The target was a GAK system XXXCH domain-containing protein from Desulfovibrionales, possibly a single domain of the full protein. The binder was a minibinder of 83 residues.

Target sequence: MHLKKVKSSMEPLFERMKTGVADGELPSHDDVSQFVRLCRQMYDFAEEEWLMEAEDFLHLANQLSRAVKNGELPEVVQLVDSLEDACAYCHRTFRD

Starting binder: MKALKEYLRRNFGPYGPIFEKLFERAARVKNGESEEEIEEIMKEFEELAARSGEISPEQRRHLVSFFYHFVRRVLRKQEKERR

Co-folded model of the target and the binder:
């Protein structure tokens, strides 16, 4: 699977997560599980110049999965913010 | 709002419904004069948390941080919908 395909598959999942938390809802377990799998694939594709950022992103995604399983909505909302900020940083720094 | 209401009721007992009202107000804030309205809601939230004698200072800081991040999500959603 190409990195571009992985990133495009992640976008709708993350958008649903952002919309859901803005409505006071937890992301679905299925969406989060798929998001983590795609984050792991992205990490596996990571080149040396952005490997550390990809690893940090995967760690955040794993934390999100645990928070969703535990029903910890405050942590979920904070992690969605952290993931969004991490995405913005990588786009500015490494330009796909 | 279901998961948010359940979380508040589970963790803050009789204060949960009162905090729910403030979250609901924040969720309905429109972009127009949203900064001033959000500041007013934040002040009410902090006052309520401070007066709730059974809420520890640590829990208060956690709840205020949660509210801030929730508001951030609501405002970003509204900004996206306006395009």
């Amino acid at each position: 699977m190409h990195l571009k395909k992985v990133k495009s598959s992640m976008e709708p999942l993350f958008e649903r997560m952002k919309t859901g938390v803005a409505d006071g809802e937890l992301p679905s377990h299925d969406d989060v599980s798929q998001f983590v799998r795609l984050c792991r694939q992205m990490y596996d594709f990571a080149e040396e110049e952005w490997l550390m950022e990809a690893e940090d992103f995967l760690h955040l995604a794993n934390q999100l999965s645990r928070a969703v399983k535990n029903g910890e909505l405050p942590e979920v909302v904070q992690l969605v913010d952290s993931l969004e900020d991490a995405c913005a940083y990588c786009h500015r720094t490494f330009r796909d | 709002m279901k998961a948010l209401k359940e979380y508040l009721r589970r963790n803050f007992g009789p204060y949960g419904p009162i905090f729910e009202k403030l979250f609901e107000r924040a969720a309905r804030v429109k972009n127009g004069e949203s900064e001033e309205e959000i500041e007013e809601i934040m002040k009410e939230f902090e006052e309520l948390a401070a007066r709730s004698g059974e809420i520890s200072p640590e829990q208060r800081r956690h709840l205020v941080s949660f509210f801030y991040h929730f508001v951030r999500r609501v405002l970003r959603k509204q900004e996206k919908e306006r395009r």

The site was mostly helical. On the target, one stretch ran from E15 past K18, V21 and A22 to D23, then entered a loop at G24, E25 and L26. Another carried the nonpolar L73, P74 and V77, followed by Q78 and the acidic D81, E84 and D85. The starting binder met this surface with its N-terminus, first helix and fourth helix.

All structures, and all verdicts on whether binding rose, fell or held, came from computation rather than measurement. Each design was made from the template, meaning the best design so far, and compared with it.

## Design 1: position 73

The edit R to V at position 73 rendered the binder more potent at binding the target, by prediction. In the fourth helix, R73 had lain against target V21 and A22 and formed salt bridges with target D81 and E84. V73 gave up those bridges and packed against target V21, V80 and D81. Meanwhile, binder R76 picked up bridges to target D81 and D85, and binder K77 left target A22 and D23 for T19.

A compact nonpolar side chain probably suited this partly hydrophobic spot, while a neighbor could serve the acids. This design became the template.

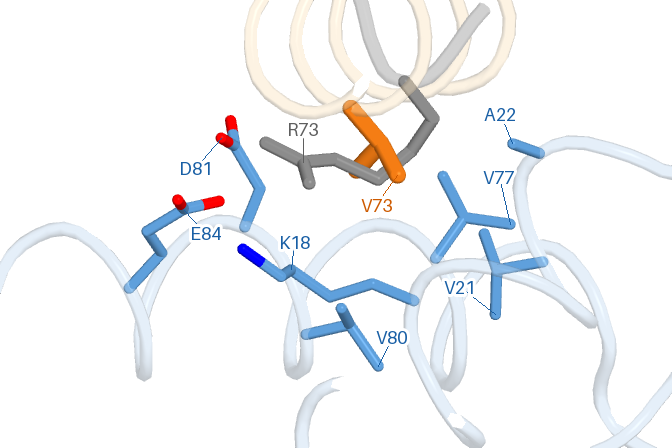
R to V at position 73 near target V21, A22, V80, D81 and E84, with the old side chain in gray, the new one in orange and target residues in blue. These views use one predicted model apiece and draw its polar contacts as dashes; a bond that most other predictions lack is treated as absent in the text.

## Design 2: positions 73 and 80

In silico, V to Y at position 73 with K to H at position 80 lowered affinity sharply. No reliable bound arrangement emerged, so the new contacts could not be read. Tyrosine may have been too bulky for the space valine filled beside target V21. Histidine, shorter than lysine and mostly neutral, would also be a poor substitute in the salt bridge from binder K80 to target E15. Either edit could have been responsible, and neither was kept.

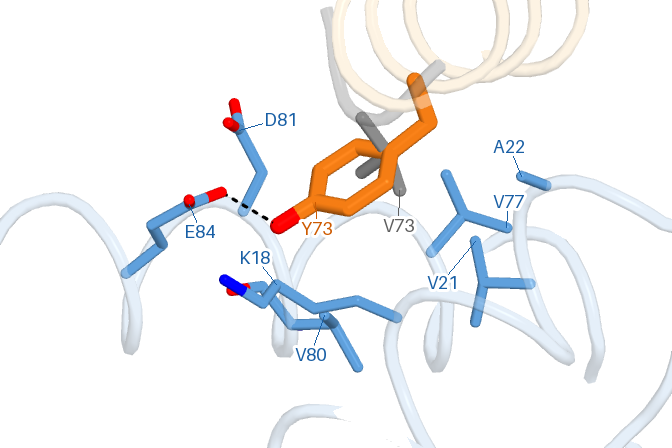
V to Y at position 73, with target V21, A22, V77, V80 and D81.

## Design 3: position 2

Relative to the template, K to R at position 2 left the predicted association about the same. At the start of the first helix, K2 had hydrogen-bonded to target E25 through its backbone, and R2 did likewise. A main-chain contact would be expected to survive an exchange of similar side chains. The template kept K2.

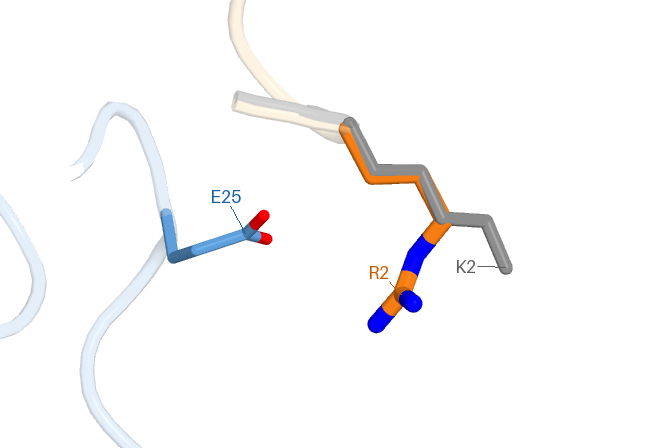
K to R at position 2, beside target E25.

## Design 4: positions 1 and 66

With M to Q at position 1 and F to Y at position 66, the modelled binder plausibly bound worse. M1 had used its backbone to hydrogen-bond with target D23 and E25, whereas Q1 only grazed E25. Binder L4 also lost its packing against target L73. In the fourth helix, Y66 covered target L73, P74 and V77 just as F66 had.

The visible losses pointed to a loosened N-terminus, although a hydroxyl on that nonpolar patch might also have carried a cost. Both edits were dropped.

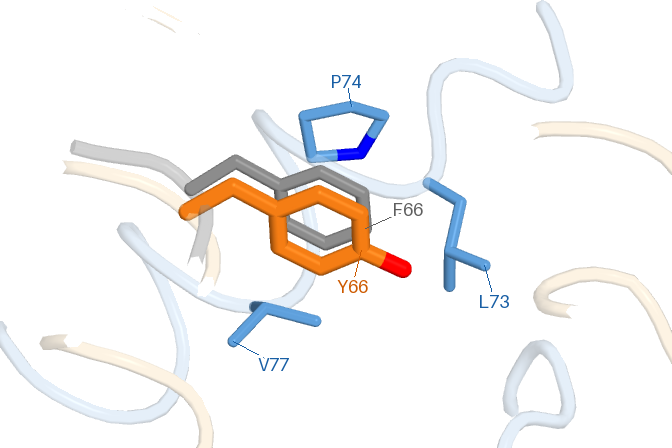
F to Y at position 66, with target L73, P74 and V77.

## Design 5: position 76

R to S at position 76 produced roughly equivalent computed binding. R76, in the fourth helix, had bridged to target D81, E84 and D85. S76 instead hydrogen-bonded to target K18 and E84, and binder V73 gained packing against K18. These contacts may have offset the loss, and exposed salt bridges often yield little net energy because water competes for the charges. The template stayed as it was.

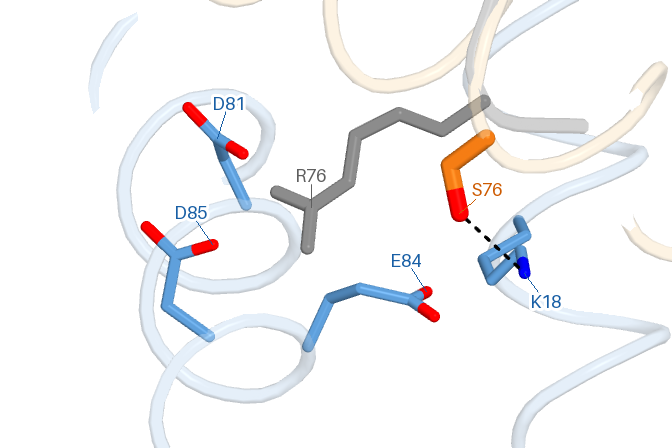
R to S at position 76, with target K18, D81, E84 and D85.

## Design 6: position 74

V to T at position 74 rendered the binder neither more nor less potent in the prediction. V74, also in the fourth helix, had rested on target A22, while the similarly shaped but more polar T74 hardly reached it. That contact apparently contributed little. Valine was retained.

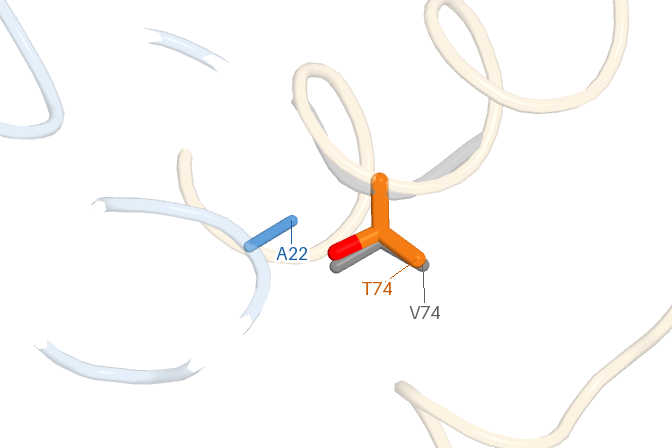
V to T at position 74, next to target A22.

## Design 7: positions 72 and 74

In silico, R to K at position 72 with V to G at position 74 lowered affinity. K72 preserved the packing on target D81 and the bridges to D81 and D85 that R72 had made from the fourth helix. G74 had almost no contact with target A22.

Since threonine had shed that contact harmlessly, its loss was an unlikely explanation. Glycine may have destabilized the helix, or lysine may have held the acids less well than arginine. The pair was not carried forward.

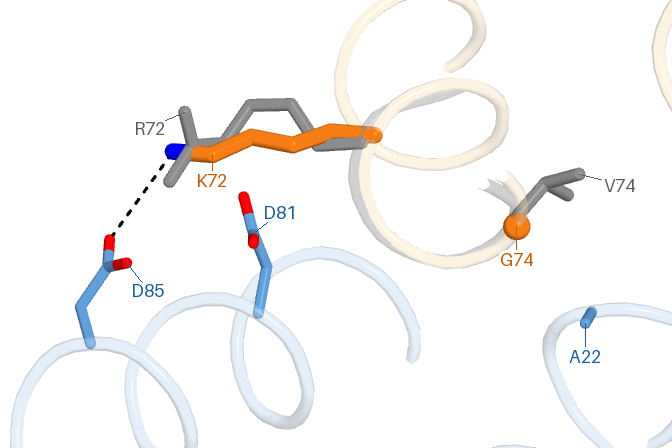
R to K at position 72 and V to G at position 74, with target A22, D81 and D85.

## Design 8: positions 2 and 70

Relative to the template, K to F at position 2 with F to Y at position 70 greatly weakened the predicted association. The binder could no longer be placed with confidence. K2 had offered a backbone hydrogen bond to target E25, and F70 had packed against target A22 from the fourth helix. The added hydroxyl may have lacked room there, or an aromatic ring may have disturbed the N-terminus. The two effects could not be separated, and both edits were discarded.

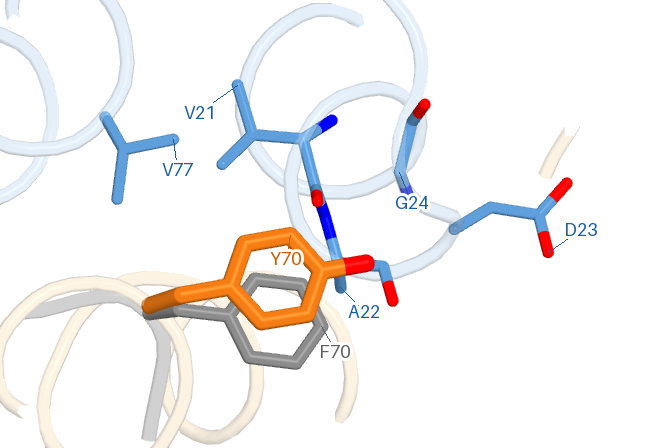
F to Y at position 70, overlaid on the template's pose, with target V21, A22, D23, G24 and V77.

## Design 9: positions 76 and 80

With R to K at position 76 and K to R at position 80, the modelled binder plausibly bound better. K76 kept the bridges to target D81 and D85 and added a hydrogen bond to the D81 backbone, but no longer bridged to target E84. R80 took up E84 while keeping the bridge that K80 had made to target E15. It also packed against target K18 despite their like charges, and binder V73 gained contact with target A22.

Arginine's long reach and broad charged tip probably let it span the target's two helical stretches, though the gain belonged to the pair. This design became the template.

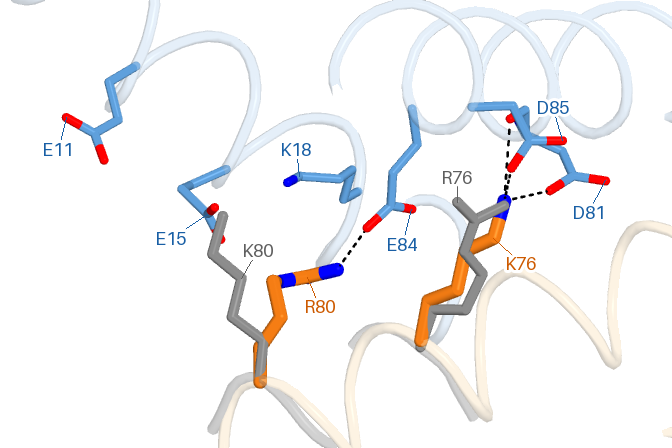
R to K at position 76 and K to R at position 80, with target E15, K18, D81, E84 and D85.

## Design 10: positions 4 and 66

L to N at position 4 with F to I at position 66 produced far looser computed binding, with no dependable complex to inspect. L4, in the first helix, had packed against target G24 and L73, and F66 had covered target L73, P74 and V77. One edit made a nonpolar contact polar, and the other removed a broad ring, so together they probably uncovered the same hydrophobic patch. Neither was kept.

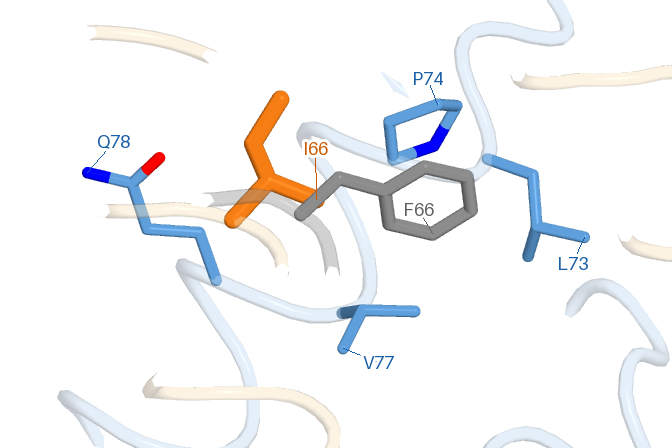
F to I at position 66, with target L73, P74, V77 and Q78.

## Design 11: position 80

R to V at position 80 rendered the binder less potent, by prediction. Valine lost the bridges to target E15 and E84 and only brushed target K18 and E84. Binder V73 slipped off target A22, although binder A3 gained a backbone hydrogen bond to target E25. Relief from the like charge of K18 was apparently worth less than the lost contacts. R80 stayed.

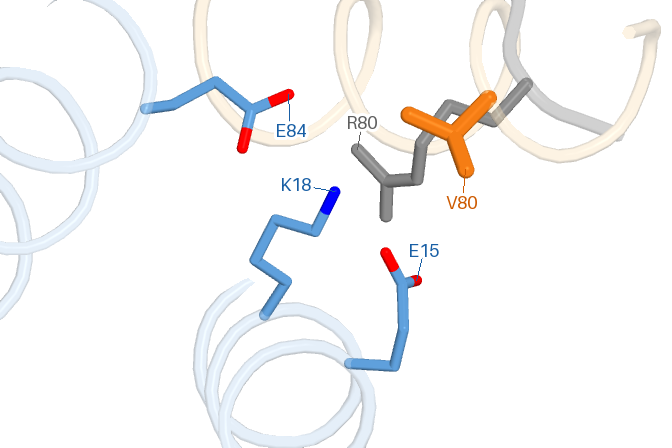
R to V at position 80, with target E15, K18 and E84.

## Design 12: positions 3 and 80

In silico, A to K at position 3 with R to L at position 80 lowered affinity. K3 lay against target E25 and L26 but lost the backbone-to-backbone hydrogen bond between A3 and target G24. L80 made only glancing contact with target E15, K18 and E84, and binder V73 again left target A22.

This resembled the result with valine at position 80, suggesting that nonpolar bulk could not replace the charge. The share due to K3 remained unknown, and the template was unchanged.

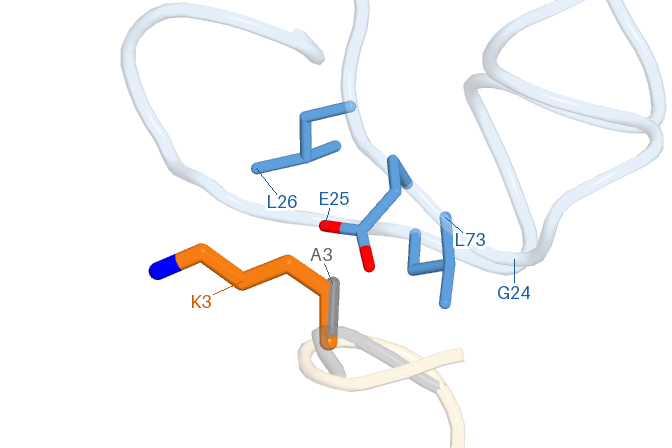
A to K at position 3, with target G24, E25, L26 and L73.

## Design 13: position 27

Relative to the template, A to K at position 27 did not appreciably alter the predicted association. In the second helix, A27 had scarcely met target A22, while K27 reached a salt bridge with target D23. A flexible lysine at the rim may have paid about as much in lost motion and hydration as it gained. The edit was not adopted.

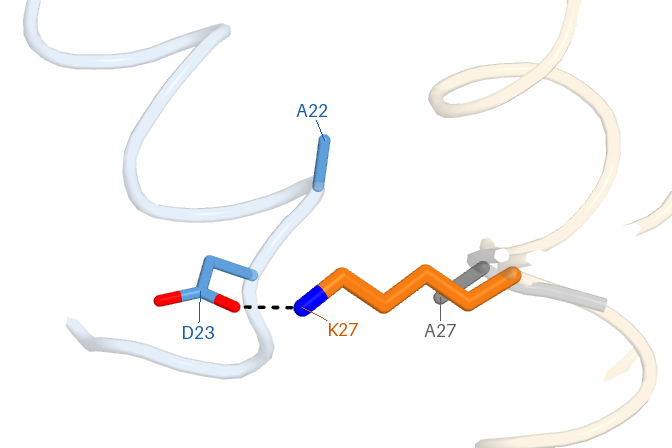
A to K at position 27, with target A22 and D23.

## Design 14: position 72

With R to K at position 72, the modelled binder plausibly bound worse. K72 still packed against and bridged to target D81, but lost the bridge to target D85. In design 7, lysine had kept that bridge and the design had still declined, so the missing contact might not have been the whole cause. Arginine's guanidinium group probably engaged the neighboring acids with better geometry. R72 was retained.

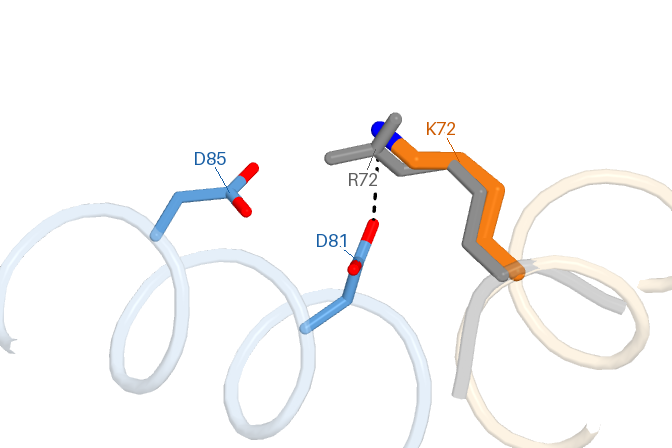
R to K at position 72, with target D81 and D85.

## Design 15: positions 4 and 83

L to I at position 4 with R to Q at position 83 produced tighter computed binding. I4 kept the backbone hydrogen bond to target G24 and the packing against G24 and L73. Binder A3 gained packing on target L73, while binder M1 stopped packing on target D23. Position 83, at the C-terminus, had no lasting contact before or after.

Isoleucine may have seated the first helix slightly differently, but the contacts did not clearly explain the gain or assign it to either edit. Both entered the template.

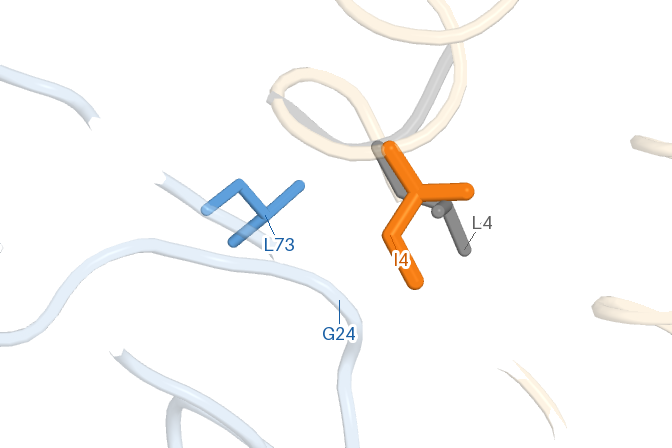
L to I at position 4, with target G24 and L73.

## Design 16: positions 72 and 80

R to T at position 72 with R to Q at position 80 rendered the binder far less potent in the prediction. T72 still touched target D81, and Q80 hydrogen-bonded to target K18, but their predecessors' bridges to target D81, D85, E15 and E84 were gone. Binder H69 also lost its packing on target V77, and binder K76 its bond to the D81 backbone. Removing both charges from this acidic surface probably loosened the fourth helix. Neither edit was kept.

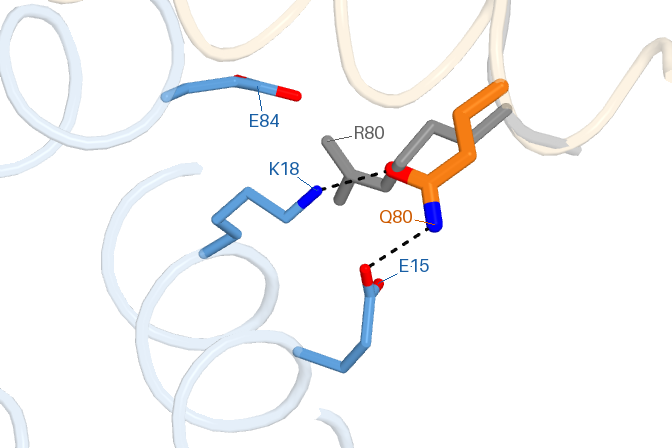
R to Q at position 80, with target E15, K18 and E84.

## The resulting binder

Design 15 was the best overall, with a confidently modelled interface and predicted binding far better than at the start. It carried L to I at position 4, R to V at 73, R to K at 76, K to R at 80 and R to Q at 83.

Final binder: MKAIKEYLRRNFGPYGPIFEKLFERAARVKNGESEEEIEEIMKEFEELAARSGEISPEQRRHLVSFFYHFVRVVLKKQERERQ

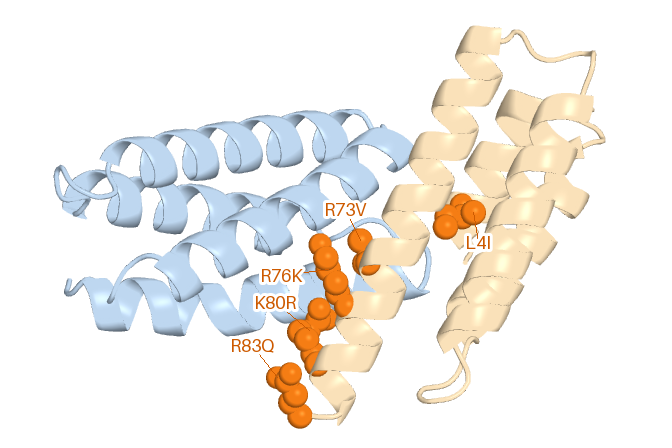
The final complex, with the target in pale blue, the binder in pale orange and side chains that differ from the start as orange spheres.

## What the target wanted

The predictions favored a nonpolar center with positive charge alongside it. Binder I4 and F66 covered the patch around target L73, F70 lay on target A22, and a compact valine at binder position 73 sat against target V21 and A22. The binder's first residues held target D23, G24 and E25 through backbone hydrogen bonds.

Arginine was favored at binder position 72, facing target D81 and D85, and at position 80, between target E15 and E84. Position 76 was more forgiving, accepting serine and ending as lysine. Arginine at position 2, lysine at 27 and threonine at 74 made little difference.

The predictions argued against lysine at position 72 and against removing the charge at 80. With less certainty, because these edits came in pairs, they also disfavored tyrosine at 66, 70 or 73, isoleucine at 66, asparagine at 4, glycine at 74, and edits that disturbed the N-terminal backbone contacts.